Redesigning a minibinder against gluconokinase

The starting design is an 87-residue minibinder that lays three helices against a mostly helical patch of gluconokinase from Candidatus Pseudothioglobus singularis PS1. Every structure and binding effect described here is predicted by computation rather than measured.

Target sequence: MLYLIMGVSGSGKSSVGVNLAKTRSIPFYDADDFHNYLNIEKMKQGQSLNDLDRMPWLNLLSSKIKEWNEKGDSVLACSALKQSYRKLLSIDNEITFIFLDGSYDLIFERLSKRKDHFFSKEMLSNQFLDLEKPKDCIKIPIDQSLKDICSMINKKITYLNNYL

Starting binder sequence: MSELRYSREEAEALLRAFLAGGNRPTAEEVEAMGQLVVDDAQRKRPDLGEEAKREYFAVFLEMAVEQGLITPEVAEEALRRLERRLQ

Structure prediction before any mutation:
């Protein structure tokens, strides 16, 4: 099973994903590590990726998820903001989506406290405009501590595994 | 075999022009570009079945419509063209 941690930038996908993977003794992957050189250069120049820029990246991730699922359980941090992205990743792949659900204001406050990270109100607003909230997912409110977020995720996964 | 009238090189040129904000493509051109997306997925996942390939094509169309790059009507015709080609 792939546990995909999704949400906007600043929702804590990597921190939650690393901690979940550690707690369950399974691998952690970050989707941003799989961008090709052209996409990396666009992002370094402050340019936004469009959906067609994302297609080769999504195809590669879909292939990796297939490979990882054959080896066992794993965790992937991926924004996966649009339903079309989630549909593509799910083609012949079993994925449990875990949505880190937070308000704009909460996430803006968290991002403003990060001293080594650039962000803007416009960049965050654009992510919320792109976000199509999933209907079939484990939804996790993020107005709580990282410890409590991870505890809640583990309880929900354990519950599903015991009754499914 | 394939009934697409575009070579791989022609379809690649169409896709590059499309991404650069070029002409509004016809349903036939969209079908050719969508087939490149499916071919890339199949290279990465050689065991994709025909139903999975159809899903990749449909997702490409959905993304193109969502980005405002094609109309829903063009996407529907491109899908119908694929369905006829596979019969």
């Amino acid at each position: 099973m792939l546990y995909l941690i999704m949400g906007v930038s600043g929702s804590g996908k990597s921190s939650v994903g690393v901690n979940l993977a550690k707690t369950r003794s399974i691998p952690f992957y970050d989707a941003d590590d799989f961008h090709n050189y052209l996409n990396i250069e666009k992002m370094k120049q402050g340019q936004s990726l469009n959906d067609l820029d994302r297609m080769p990246w999504l195809n590669l991730l879909s292939s990796k998820i297939k490979e990882w699922n054959e080896k066992g359980d794993s965790v992937l941090a991926c924004s996966a903001l649009k339903q079309s992205y989630r549909k593509l990743l799910s083609i012949d792949n079993e994925i449990t989506f875990i949505f880190l659900d937070g308000s704009y204001d909460l996430i803006f406050e968290r991002l403003s406290k990060r001293k080594d990270h650039f962000f803007s109100k416009e960049m965050l607003s654009n992510q919320f405009l792109d976000l199509e909230k999933p209907k079939d997912c484990i939804k996790i409110p993020i107005d709580q501590s990282l410890k409590d977020i991870c505890s809640m995720i583990n309880k929900k996964i354990t519950y599903l595994n015991n009754y499914l | 075999m394939s009934e697409l009238r575009y070579s791989r090189e022609e379809a690649e040129a169409l896709l590059r022009a499309f991404l650069a904000g070029g002409n509004r493509p016809t349903a036939e051109e969209v079908e050719a570009m969508g087939q490149l997306v499916v071919d890339d997925a199949q290279r990465k996942r050689p065991d994709l079945g025909e139903e999975a390939k159809r899903e990749y094509f449909a997702v490409f169309l959905e993304m193109a419509v969502e980005q405002g790059l094609i109309t829903p009507e063009v996407a529907e015709e491109a899908l119908r063209r694929l369905e006829r080609r596979l019969q």

The binder's first helix covers target Leu52, and its second runs past target Asn59 and Leu60. Binder Arg45, in the following loop, reaches target Ser62. The third helix rests on target Met55, Tyr85, Leu88 and Ile91, near the acidic Asp51, Asp92 and Glu132. Each step starts from the best design so far.

Problem 1. What happens on changing binder loop residue Arg45 to Pro?

Solution. The replacement is predicted to be very harmful and is dropped. Arginine hydrogen-bonds to target Ser62 and the backbone of Ile91 and Asp92, and lies against Ser63 and Lys66. Proline cannot donate those bonds and constrains the loop, which may explain why the variant cannot be placed reliably.

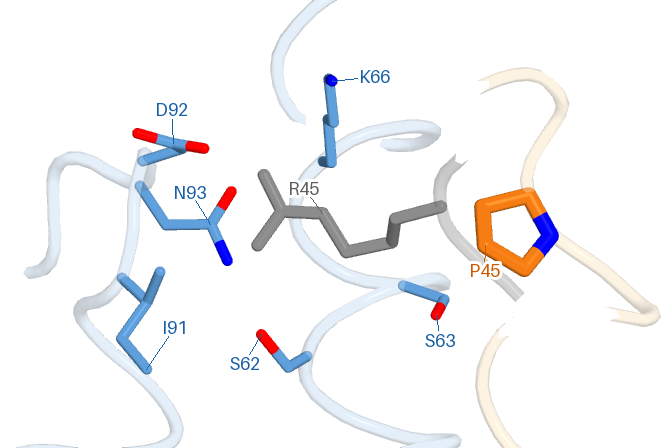
Binder Arg45 to Pro, with the old side chain gray, the new one orange, and target residues including Ser62, Ile91 and Asp92 blue. The close-ups each come from a single predicted structure, whose polar contacts are dashed; only those that persist from model to model count as bonds in the text.

Problem 2. How does binder Met63 to Ala, in the third helix, fare?

Solution. It gives a far poorer predicted binder, so methionine stays. Met63 nestles among target Asp51, Met55, Ser84 and Tyr85. Alanine is probably too short to fill that space, and no dependable complex emerges.

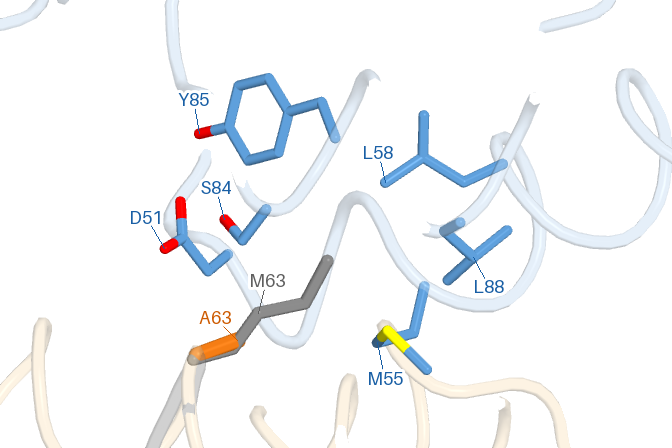
Binder Met63 to Ala, overlaid on the earlier pose, with target Asp51, Met55, Ser84 and Tyr85.

Problem 3. What does binder Glu55 to Arg do in the third helix?

Solution. It is predicted to be helpful and is kept. Both side chains touch target Ile91, but glutamate puts a negative charge beside target Asp92, whereas arginine forms a salt bridge with it. Turning repulsion into attraction is the likely benefit. Binder Val37 also gains a backbone hydrogen bond to target Asn59.

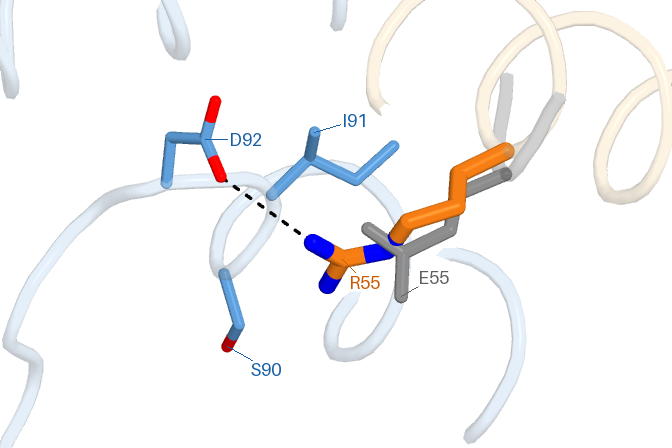
Binder Glu55 to Arg, with target Ser90, Ile91 and Asp92.

Problem 4. Further along that helix, what follows from binder Glu66 to Tyr?

Solution. Predicted binding suffers greatly, and glutamate remains. Glu66 sits near the like charge of target Asp51, yet with neutral tyrosine the binder's placement becomes uncertain. The contacts do not explain this loss.

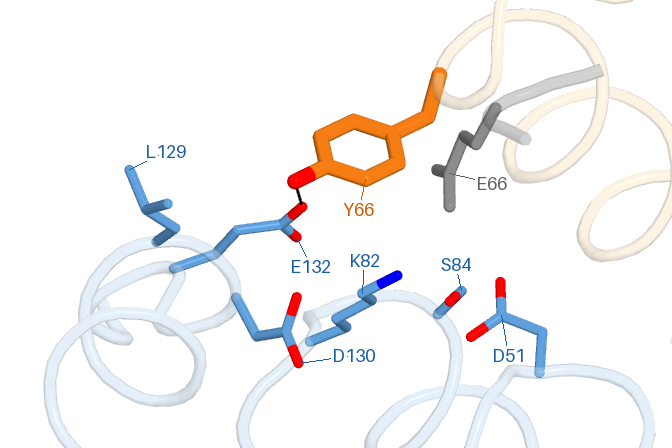
Binder Glu66 to Tyr, with target Asp51, Lys82 and Glu132.

Problem 5. What is the effect of binder Lys44 to Tyr, at the end of the second helix?

Solution. This is a better predicted binder, and Tyr44 is carried forward. Like lysine, tyrosine rests on target Asn59 and Leu60 and makes a backbone hydrogen bond to Ser63. Meanwhile, binder Val37 and Asp40 lose their contacts, and binder Asp47 nears target Asp92. Nothing here clearly accounts for the gain.

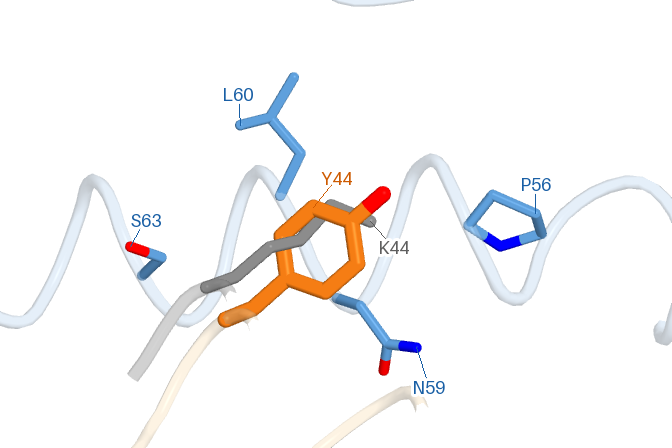
Binder Lys44 to Tyr, with target Asn59, Leu60 and Ser63.

Problem 6. How does the design respond to binder Arg45 to Gln?

Solution. The step is predicted to be strongly harmful and is discarded. Glutamine touches only target Ser63, giving up the hydrogen bonds to Ser62 and the Ile91 backbone. Binder Tyr44 also loses its bond to target Ser63. Polarity alone seems insufficient without arginine's reach and multiple hydrogen-bond donors.

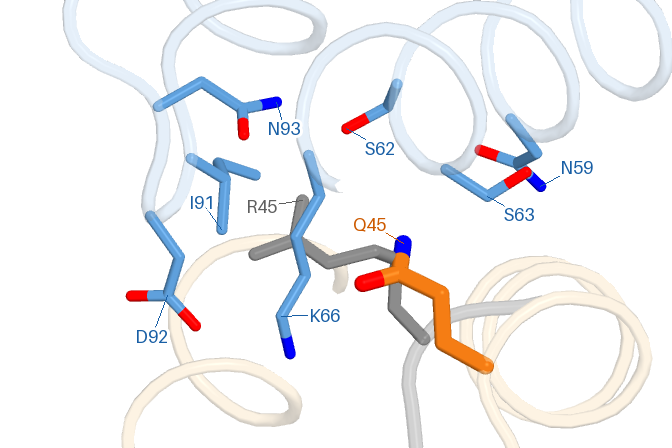
Binder Arg45 to Gln, with target Ser62, Ser63 and Ile91.

Problem 7. What comes of combining binder Tyr44 to Trp, Glu62 to Tyr and Gln67 to Ser?

Solution. The result is a much poorer predicted binder, and none is kept. Trp44 lies on target Leu60 and Ser63 but leaves Asn59. In the third helix, Tyr62 trades a salt bridge with target Lys87 for contact with Ser84. Binder Ser67 only grazes target Asp51, to which glutamine hydrogen-bonds. The lost polar contacts may matter, but no single replacement can be blamed.

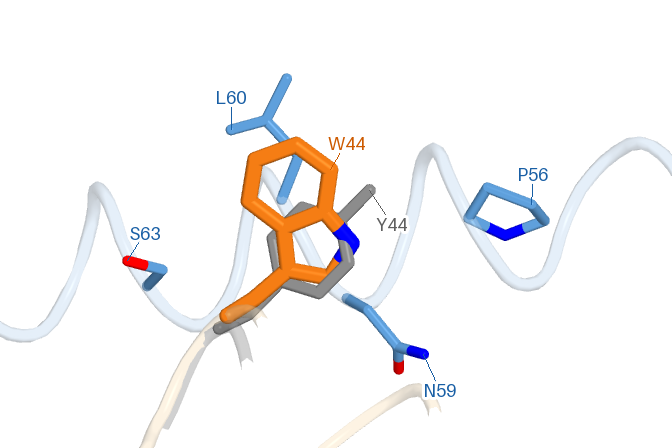
Binder Tyr44 to Trp, with target Asn59, Leu60 and Ser63.

Problem 8. In the first helix, how does binder Leu19 to Trp turn out?

Solution. Tryptophan is predicted to be helpful and joins the best design so far. Leucine touches only target Leu52, while the larger ring spans Asp51 too. That broader cover may outweigh the contacts lost between binder Phe18 and Phe60 and target Leu52, and between binder Met63 and target Tyr85.

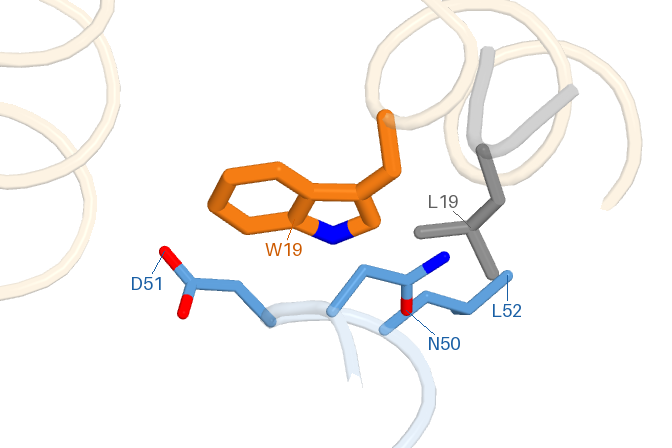
Binder Leu19 to Trp, with target Asn50, Asp51 and Leu52.

Problem 9. What happens with binder Tyr44 to Asp, Ala52 to Val and Tyr56 to Arg together?

Solution. The set is predicted to be very harmful and is rejected. Beforehand, Tyr44 covers target Asn59 and Leu60, and third-helix Ala52 skims target Ile91 and Asp92. Binder Tyr56 hydrogen-bonds to target Ser62 and leans on Leu88 and Ile91. New charges beside hydrophobic surfaces could be costly, but the variant has no trustworthy placement and the effects cannot be separated.

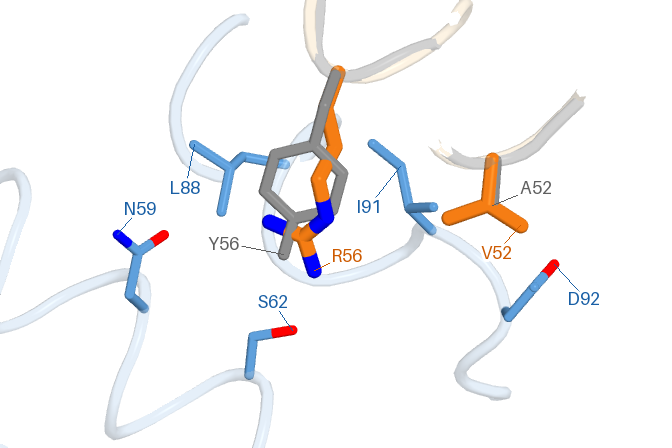
Binder Tyr56 to Arg and Ala52 to Val, overlaid on the earlier pose, with target Ser62, Leu88 and Ile91.

Problem 10. What does binder Met63 to Arg do?

Solution. It is predicted to be harmless but brings no gain, so methionine stays. Arginine keeps contact with target Ser84 and forms a salt bridge with Asp51, but leaves Met55 and approaches the positive Lys82. Binder Val59 also loses target Leu88. These changes plausibly cancel.

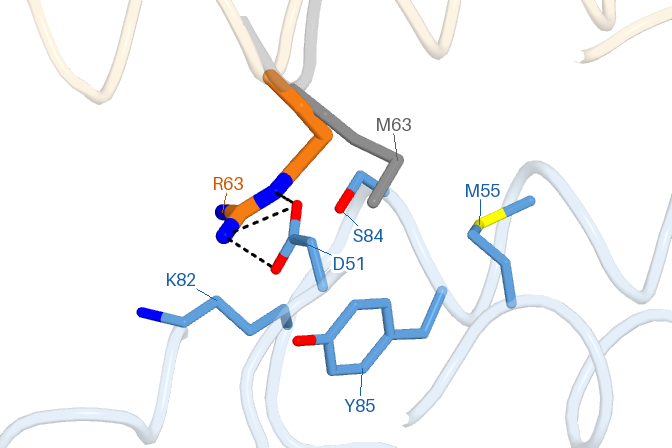
Binder Met63 to Arg, with target Asp51, Met55, Lys82 and Ser84.

Problem 11. How does binder Val59 to Ile, in the middle of the third helix, compare?

Solution. Predicted binding is about the same, and valine is retained. Isoleucine adds target Lys87 and Ile91 to valine's contacts with Ser84 and Leu88. Touching more residues need not improve a design.

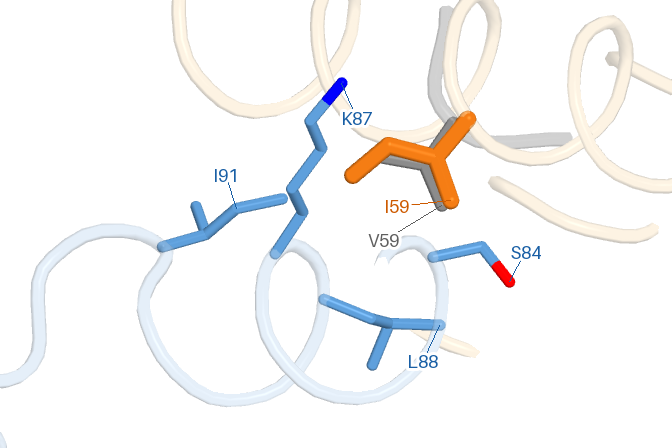
Binder Val59 to Ile, with target Ser84, Lys87, Leu88 and Ile91.

Problem 12. What results from binder Phe18 to Val in the first helix, with Gly22 to Glu and Leu69 to Arg in loops?

Solution. Together they make a better predicted binder, and all are kept. None of these positions touches the target consistently before or after, so the effect may be indirect. Binder Leu15 now meets target Leu52, binder Val59 reaches target Lys87, and binder Trp19 takes over from Gln67 in hydrogen-bonding to target Asp51. Binder Met63 loses target Met55. The credit cannot be divided among the replacements.

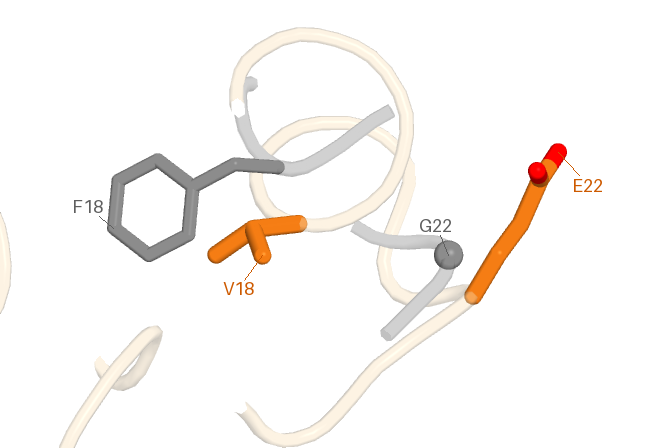
Binder Phe18 to Val and Gly22 to Glu, with no target residue near enough to draw.

Problem 13. What is the effect of binder Tyr56 to Gln, in the third helix?

Solution. The replacement is predicted to be neutral and is not adopted. Tyrosine now lies on target Leu88 and Ile91, and glutamine keeps only Ile91. The ring appears dispensable in this design.

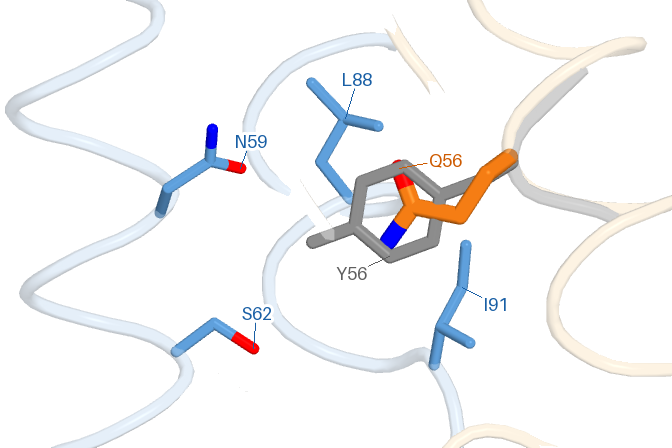
Binder Tyr56 to Gln, with target Ser62, Leu88 and Ile91.

Problem 14. How does binder Tyr44 to Ser fare?

Solution. Predicted binding hardly changes, so tyrosine stays. Serine loses target Leu60 but keeps Asn59 and the backbone hydrogen bond to Ser63. Elsewhere, binder Arg55 regains a lapsed salt bridge with target Asp92, while binder Trp19 loses its hydrogen bond to target Asp51. An aromatic ring seems unnecessary here.

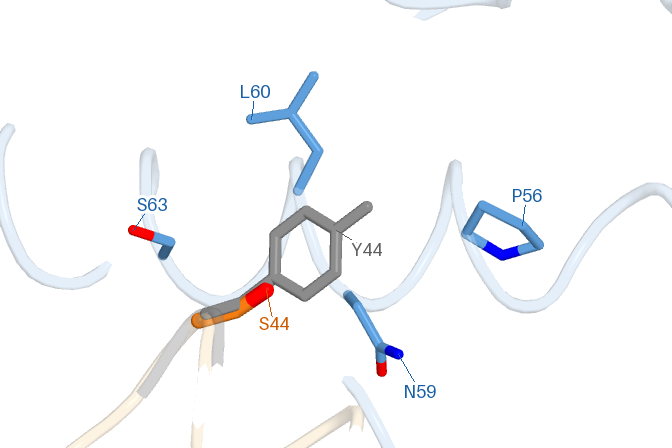
Binder Tyr44 to Ser, with target Asn59, Leu60 and Ser63.

Problem 15. What follows from binder Arg45 to His, Arg55 to Trp and Met63 to Leu together?

Solution. They yield a far poorer predicted binder and are dropped. Beforehand, Arg45 bonds to target Ser62 and the Ile91 backbone, Arg55 rests on target Ile91, and Met63 meets target Asp51, Ser84 and Tyr85. The variant's position is too uncertain to assign contacts. Losing Arg45 could suffice, as earlier steps suggest, but this step does not isolate it.

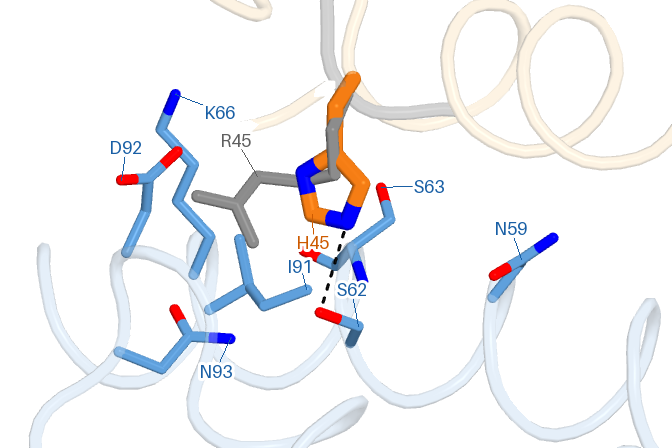
Binder Arg45 to His, with target Ser62, Ser63, Lys66 and Ile91.

The best design overall comes from step 12 and carries Phe18 to Val, Leu19 to Trp, Gly22 to Glu, Lys44 to Tyr, Glu55 to Arg and Leu69 to Arg. It is a far better predicted binder than the start, with a confidently modelled interface.

Final binder sequence: MSELRYSREEAEALLRAVWAGENRPTAEEVEAMGQLVVDDAQRYRPDLGEEAKRRYFAVFLEMAVEQGRITPEVAEEALRRLERRLQ

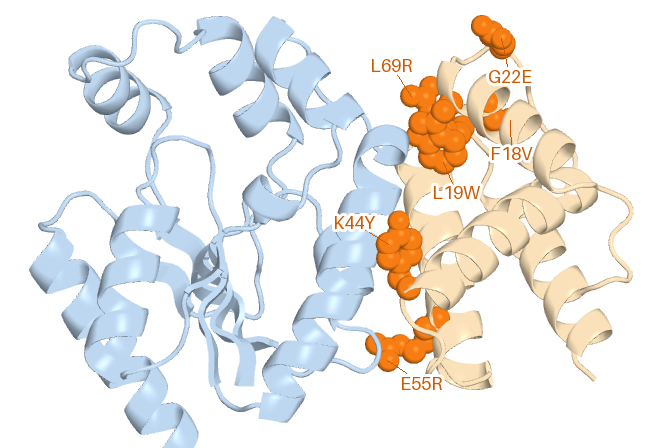
The whole final complex, with the target pale blue, the binder pale orange, and side chains that differ from the start as orange spheres.

Against this target, the predictions favor arginine at binder position 45, bonding to target Ser62 and the Ile91 backbone, and a long side chain, methionine or arginine, at position 63 beside target Asp51 and Ser84. They also favor tryptophan at binder position 19, over target Asp51 and Leu52, and arginine rather than glutamate at position 55, near target Asp92. Binder position 44 prefers tyrosine to lysine but accepts serine, while position 56 tolerates glutamine and position 59 takes valine or isoleucine. The predictions argue against proline or glutamine at 45, alanine at 63 and tyrosine at 66. Less certainly, since the evidence comes from combined replacements, they discourage giving up binder Glu62's salt bridge with target Lys87, or placing aspartate at binder position 44 and arginine at 56.